# Mutating a minibinder against a haemolysin-type calcium binding-related protein

The target was a haemolysin-type calcium binding-related domain-containing protein from Novimethylophilus kurashikiensis, and the sequence shown may be just one domain of it.

Target sequence: MIDVFQFADGTSVTSADMAAAAKGINGTSSNDVLTGSALNDKIYGLSGNDTLTGGAGNDLLVGGVGSDLYKLGRGAGQDIIDNSTADTTPGKQDIVQYSADVASNQLWFQHVGSDLVVSIIGTTDKVNIQNWYSSTANHVQEFIAGDGKTLSDSQVDQLVNAMAGFAPPPQGQTTLPQSYQDQLAPTLAASWQ

Starting minibinder, 63 residues: RKFKERKDFLTLKEFNEYLNKAEEVEYFEEGDYAILKIKYKGEYYALAINRNSKELLFFKYEE

Backbone model:
Amino acid sequence: MIDVFQFADGTSVTSADMAAAAKGINGTSSNDVLTGSALNDKIYGLSGNDTLTGGAGNDLLVGGVGSDLYKLGRGAGQDIIDNSTADTTPGKQDIVQYSADVASNQLWFQHVGSDLVVSIIGTTDKVNIQNWYSSTANHVQEFIAGDGKTLSDSQVDQLVNAMAGFAPPPQGQTTLPQSYQDQLAPTLAASWQ
Amino acid sequence: RKFKERKDFLTLKEFNEYLNKAEEVEYFEEGDYAILKIKYKGEYYALAINRNSKELLFFKYEE
């Protein structure tokens, strides 16, 4: 039985989670599956084709060299992806994949400073993909929504540009105003496959 | 007294706010305790878990 220590709000951590939060969670040169806790974690895949899930908390996710999969979803918090490897391996495919309860029309794309920010509409859950606009080397190549639709990195800007014409959806509002939906529908259909 | 601030009302969300802004973070084990020590706004805090009693303590070092 792993020792579980409960906070006042009923959430819990283990001593292993505490150690990982201090040290970081490091993969190997192999293909790794790395999962964080509800604490704010730093997760480094290193080499290999890694799968990174931050869990709850505000996490830093660094896939490193190779084709890496970042798993996100509701309750993931406010995460940062640093995909700034010097790796230009031909054919690499870094992917952001959303859980099944996050459809493509529930994601909001924004250009913020040098970063791409993708938010789950109506929530505080978001990912900041660091320095997306500083170099295409920082891009993930594909987003997969929970409804099975995919978005390539080359199609991101048409969503960003269309969404920039609107005020960002407020927290707590899980459906967009009808005018937003009507105006964005052609762009969503053109972008998500 | 001088090493305790509060233990009964700490939430994980509250602790993550300290951890997120911490200047230093250190994990160590000492005796029966697992300890996550942080430096936050120039002050030292610790989350300490007794692995035998399951007691959780959160306290601030007072000068």

The site on the target had a hydrophobic patch, formed by F5 and F7 on a strand and M18, A19 and A22 on a helix. Nearby target loops supplied D3, A8, D9, A38, L39 and N40. The binder met this surface with a helix, loops and several strands.

Structures and outcomes alike were computed rather than measured, with changes in binding reflecting how a model judged each predicted interface. Each variant was made by mutating the best binder so far, the running best.

## 1. N16D

N16, on the binder's helix, hydrogen-bonded to the backbone of target A38 and N40 and lay against L39 and N40. Introduced into the starting design, N16D produced a predicted loss in binding and was dropped. The complex could not be modelled reliably. Aspartate lacks the amide NH2 of asparagine, so the loss of a hydrogen-bond donor may have been responsible.

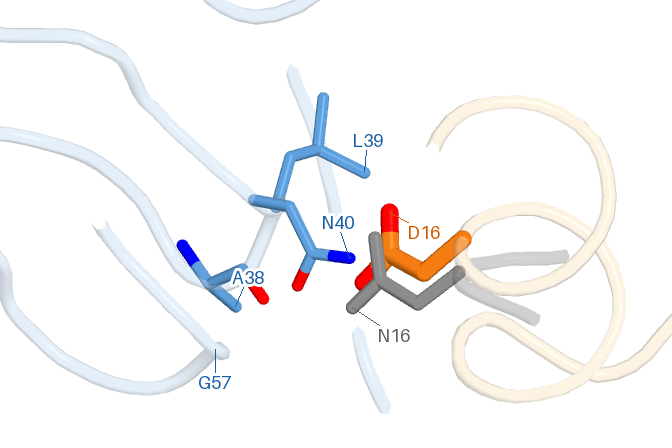
N16D beside target A38, L39, N40 and G57, with the old side chain gray, the new one orange and the target residues blue. Only one of the repeated predictions is pictured each time, with dashes for its possible hydrogen bonds; the text goes by what most predictions agree on, which may be fewer bonds.

## 2. N20E

One helical turn along, binder N20 only grazed target N40. Once N20E was in the sequence, predicted affinity was higher, and this variant became the running best. E20 lightly touched target N40 and N58, while binder L19 settled against target N40. The longer side chain may have helped seat the helix on these loops.

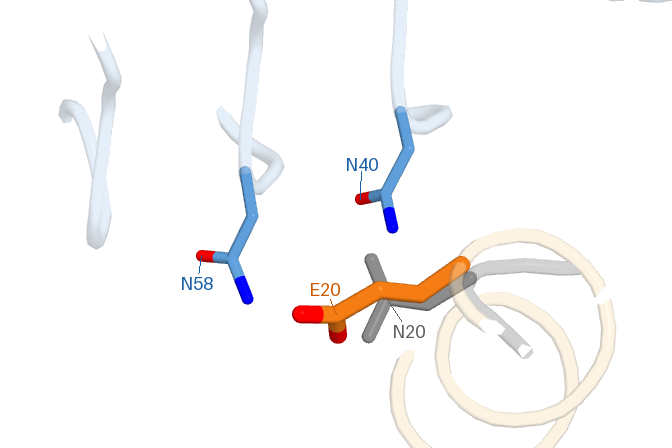
N20E with target N40 and N58.

## 3. F9K and R51F

Both positions lay in binder loops, where F9 brushed target A8 and R51 rested on target D3. According to the prediction, the variant bound better than the running best, and both mutations were kept. K9 still only brushed A8, whereas F51 lay against target F5 and S15. An aromatic ring could have extended coverage of the hydrophobic patch, although neither mutation was tested alone.

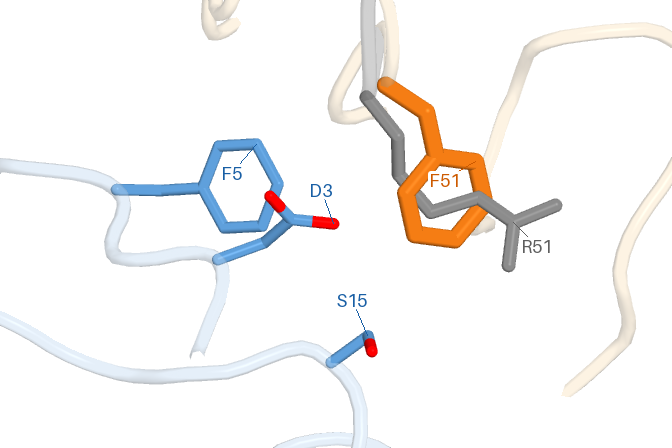
R51F with target D3, F5 and S15.

## 4. D8N and L19Y

Binder D8, in a loop, scarcely reached target A8, and L19, on the helix, leaned on target N40. Together, D8N and L19Y produced a loss in modelled binding and were discarded. N8 remained marginal. Y19 touched target A21 and N40 and hydrogen-bonded to the A21 backbone, and binder L56 met target F5. These added contacts did not explain the loss.

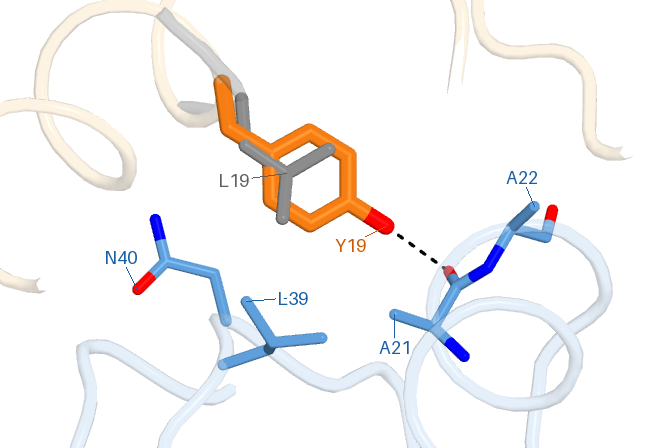
L19Y with target A21, A22, L39 and N40.

## 5. T11S and Y27F

The binder's loop residue T11 sat against target D9, and Y27, on strand 2, covered target M18 and A19. With both mutations in place, predicted affinity was far lower, so neither was kept. S11 left D9 and merely skimmed target F7, while F27 kept the old contacts and added target S15. Binder K9 closed on target A8, but binder L10 lost target F7 and binder F51 lost target S15. Removing the threonine methyl, the tyrosine hydroxyl or both may have shifted the fit.

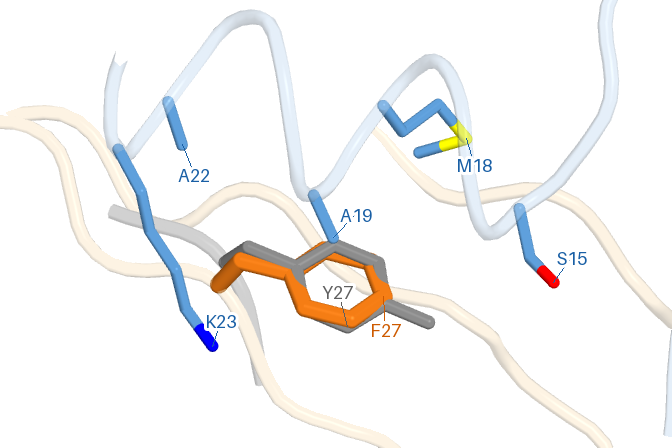
Y27F with target S15, M18, A19, A22 and K23.

## 6. L36M and L47V

Binder L36, on strand 3, contacted target M18 and A22, and L47, on strand 4, contacted target F7. The variant was predicted to bind worse than the running best, which stayed in place. M36 kept the same partners, V47 traded F7 for M18, and binder L19 moved from target N40 to L39. Valine may have been too short to reach F7, though the flexible methionine could also have carried a cost.

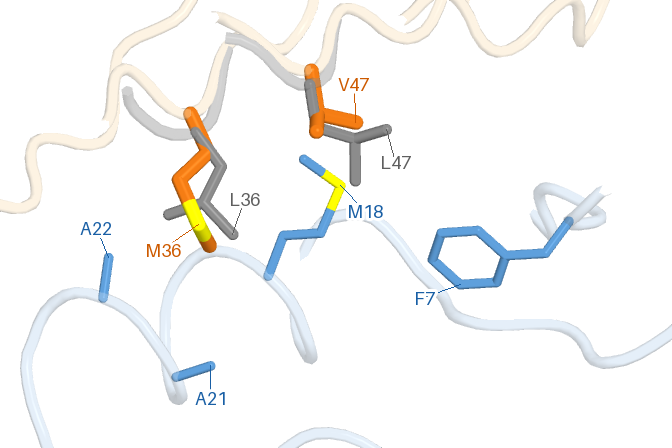
L36M and L47V with target F7, M18, A21 and A22.

## 7. Y27M

Binder Y27 lay across M18 and A19 of the target helix. Introduced alone into the running best, Y27M produced a large predicted loss in binding and was rejected. No dependable arrangement of the complex emerged. Since the variant containing Y27F had also fared badly, this position may have needed both the ring and the hydroxyl of tyrosine.

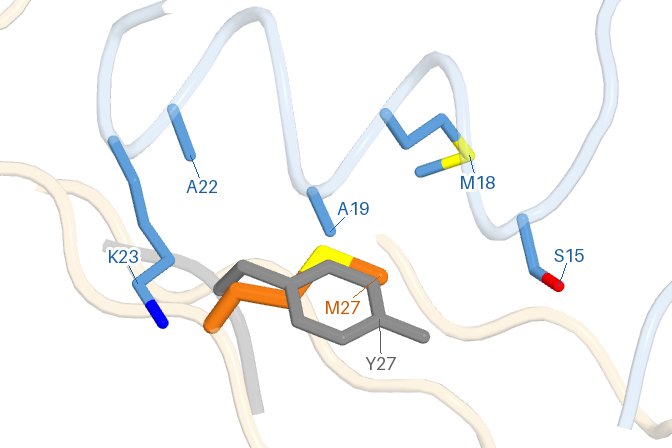
Y27M with target S15, M18, A19, A22 and K23.

## 8. K37Q and I49V

Binder K37, on strand 3, had no lasting contact with the target, while I49, on strand 4, pressed on target F5 and M18. Once K37Q and I49V were present, computed affinity was higher, and both were carried forward. Q37 stayed off the interface, and V49 retained both partners. Binder L56 replaced binder K54 against target F5. The smaller valine perhaps let the sheet settle differently, but its effect could not be separated from that of K37Q.

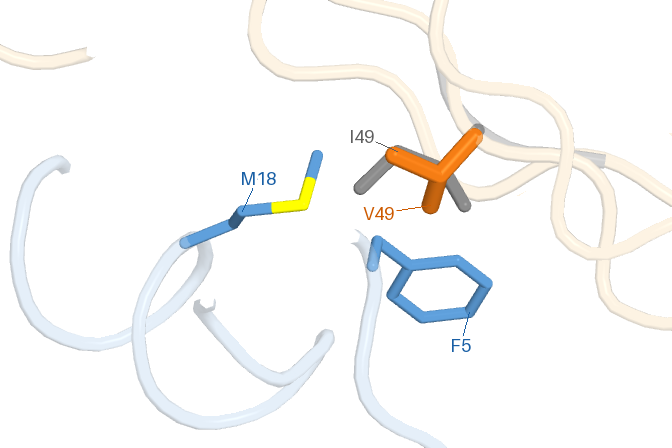
I49V with target F5 and M18.

## 9. E5K and F59L

Neither E5, on binder strand 1, nor F59, on strand 5, touched the target consistently. The prediction had this variant binding better than the running best, which it replaced. The new side chains made no stable contact either, but binder L47 regained target M18. The benefit was probably indirect, through the binder's own packing or charge.

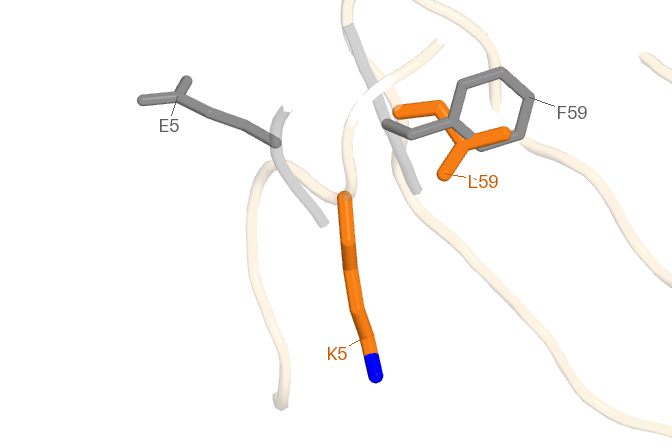
E5K and F59L, with no target residue near enough to draw.

## 10. N16E and E20Y

By now, binder N16 held a network of hydrogen bonds with target A38 and N40, and binder E20 hydrogen-bonded to target N58. Introducing N16E and E20Y produced a large loss in predicted binding, and the pair was dropped. The model could not place the binder with confidence. Glutamate, like aspartate, has no side-chain donor for backbone carbonyls, and tyrosine may also have disrupted the bond to N58.

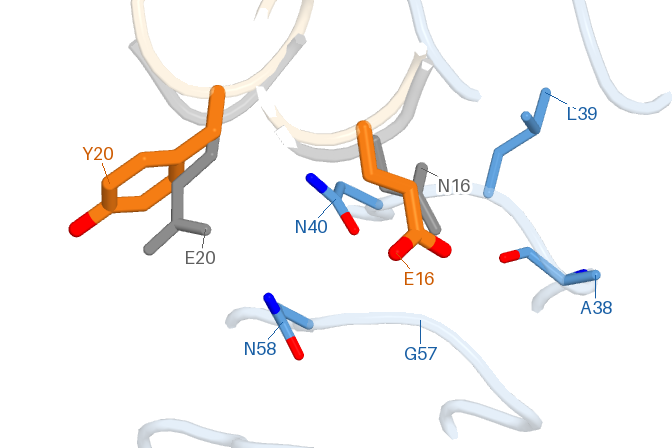
N16E and E20Y with target A38, L39, N40, G57 and N58.

## 11. K13R and N16I

On the binder's helix, K13 just reached target D9, and N16 gripped the target loop from A38 to N40. With K13R and N16I in the sequence, expected affinity was much lower, and neither was retained. R13 stayed peripheral. I16 touched target N40 and N58 and kept a backbone hydrogen bond to N40, but the other bonds vanished. Binder L12 lost target L39, while binder F51 gained target D3. The missing amide was a plausible cause, though K13R may have contributed.

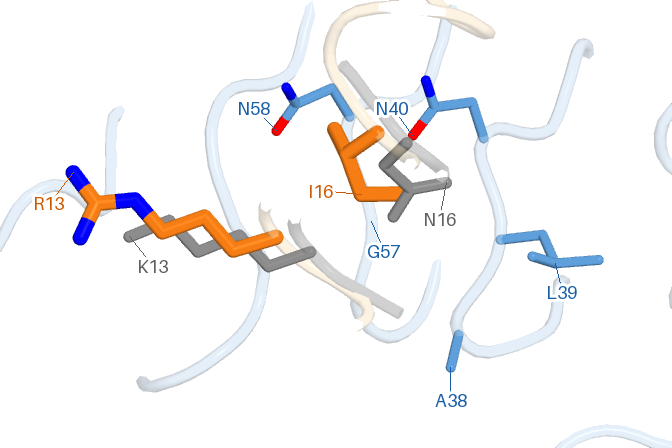
N16I and K13R with target A38, L39, N40, G57 and N58.

## 12. N16Q and K54A

Binder N16 bonded to target A38 and N40, and K54, on strand 5, formed a salt bridge with target D3. According to the prediction, the variant bound far worse than the running best, so it was set aside. Q16 still hydrogen-bonded to A38 and N40 but no longer nestled against the loop. A54 touched target I2, and binder F51 engaged target M1 and I2. Binder L12 and L47 lost target L39 and M18, respectively. Either an overlong amide or the broken salt bridge could have accounted for the drop.

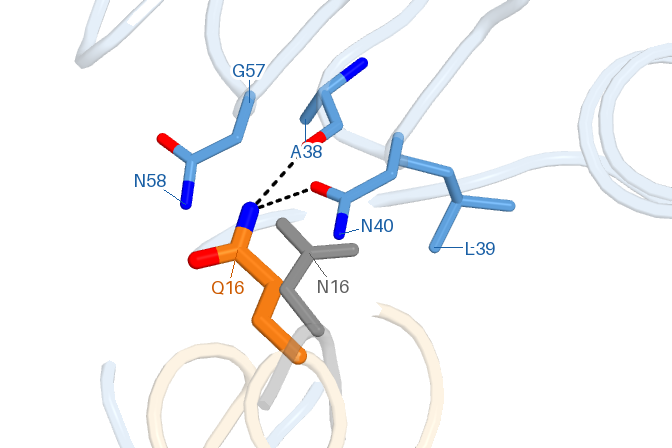
N16Q with target A38, L39, N40, G57 and N58.

## 13. A34G

A34, on binder strand 3, made glancing contact with target S15 and M18. Placed in the running best, A34G produced a predicted loss in binding and was not kept. G34 grazed only M18. Glycine removed a methyl group and generally suits strands poorly, so the sheet may have loosened.

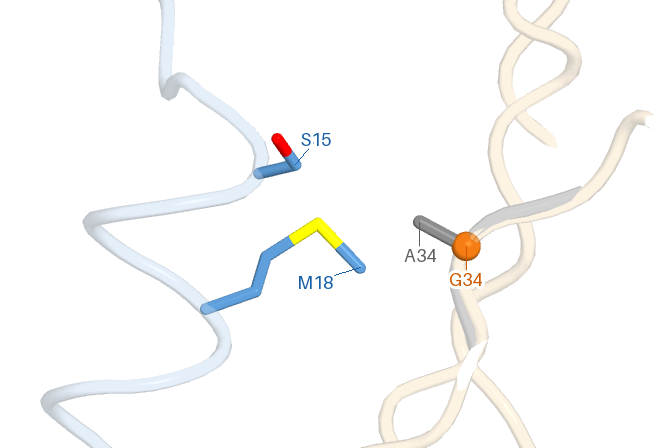
A34G with target S15 and M18.

## 14. N50T

N50, on binder strand 4, lay at the fringe of target F5. Once N50T was made, modelled affinity was far lower, and the running best stood. T50 touched F5 just as faintly, so the contacts offered no explanation. A beta-branched side chain might have disturbed the backbone between binder V49 and F51.

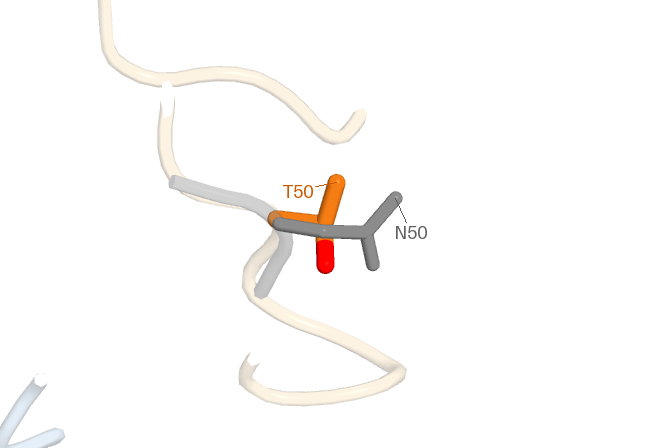
N50T, with no target residue close enough to show.

## 15. A46L

Binder A46, also on strand 4, had no persistent target contact. The A46L variant was predicted to bind far worse than the running best and was discarded. L46 did not engage the target either, but its neighbour L47 lost target M18. Adjacent strand residues point opposite ways, so leucine may have crowded the far face of the sheet and distorted the binding face.

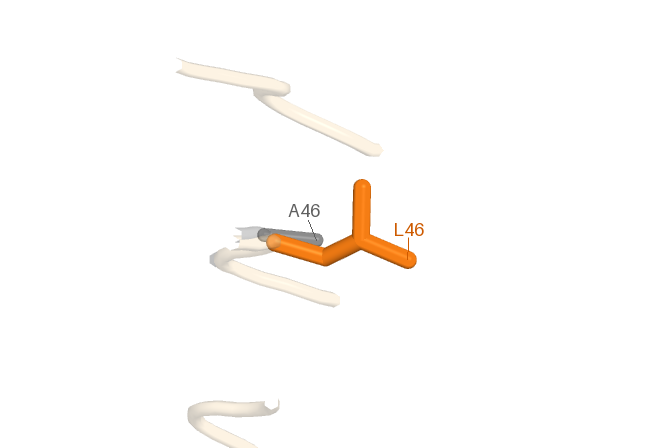
A46L, with no target residue within drawing range.

## 16. L12F and N16Q

On the binder's helix, L12 sat among target F7, T11, A38 and L39, with a backbone hydrogen bond to D9, and N16 bonded to target A38 and N40. Introduced together, L12F and N16Q produced a large loss in computed binding and were dropped. F12 preserved the leucine's contacts, and binder L19 gained target L39. Q16, however, lost its hydrogen bonds and only skimmed target G57 and N58. Glutamine again appeared to fit poorly, though it was never tested alone.

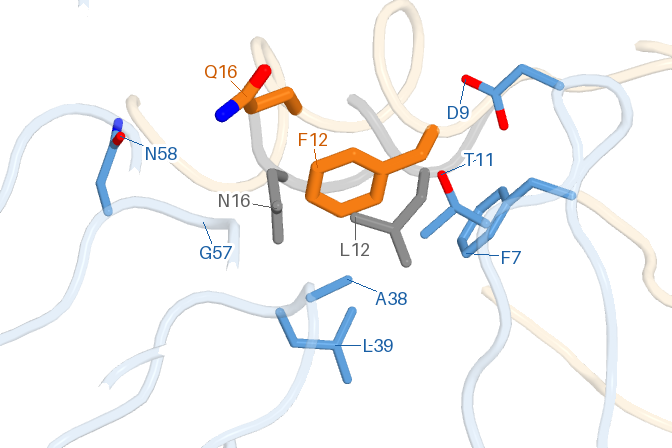
L12F and N16Q with target F7, D9, T11, A38, L39, G57 and N58.

## The overall best design

Variant 9 was the overall best. It carried E5K, F9K, N20E, K37Q, I49V, R51F and F59L, had a confidently modelled interface, and was predicted to bind far better than the starting design.

Final sequence: RKFKKRKDKLTLKEFNEYLEKAEEVEYFEEGDYAILQIKYKGEYYALAVNFNSKELLFLKYEE

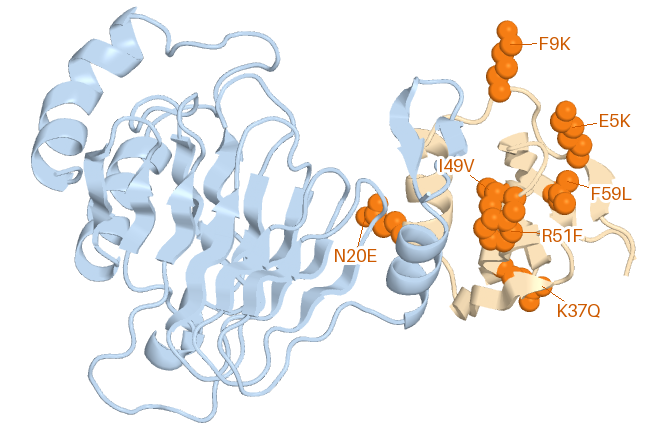
The whole final complex, with the target pale blue, the binder pale orange and the side chains that differ from the start as orange spheres.

## What this target wanted from a binder

The predictions favored a hydrophobic binder face over the target's F5, F7, M18, A22 and L39. In the best design, L10, L12 and F15 covered target F7, while V25, Y27, L36, L47, V49 and L56 presented the sheet to the patch. Tyrosine was preferred at binder position 27, and valine at 49 and phenylalanine at 51 each arrived in a favorable pair.

Around that face, the predictions favored well-placed polar groups, above all the short, neutral amide of binder N16 against target A38 and N40. Every variant that replaced it fared worse, although only N16D isolated the position. Binder E20 reached target N58, binder K54 paired with target D3, and the backbone of binder L10 and L12 bonded to target A8 and D9.

The changes to avoid, by these predictions, were replacing binder N16 or Y27 and putting glycine at 34, leucine at 46 or threonine at 50. Those last positions had little or no contact with the target, which suggested that the sheet supporting the interface needed as much care as the contacts themselves.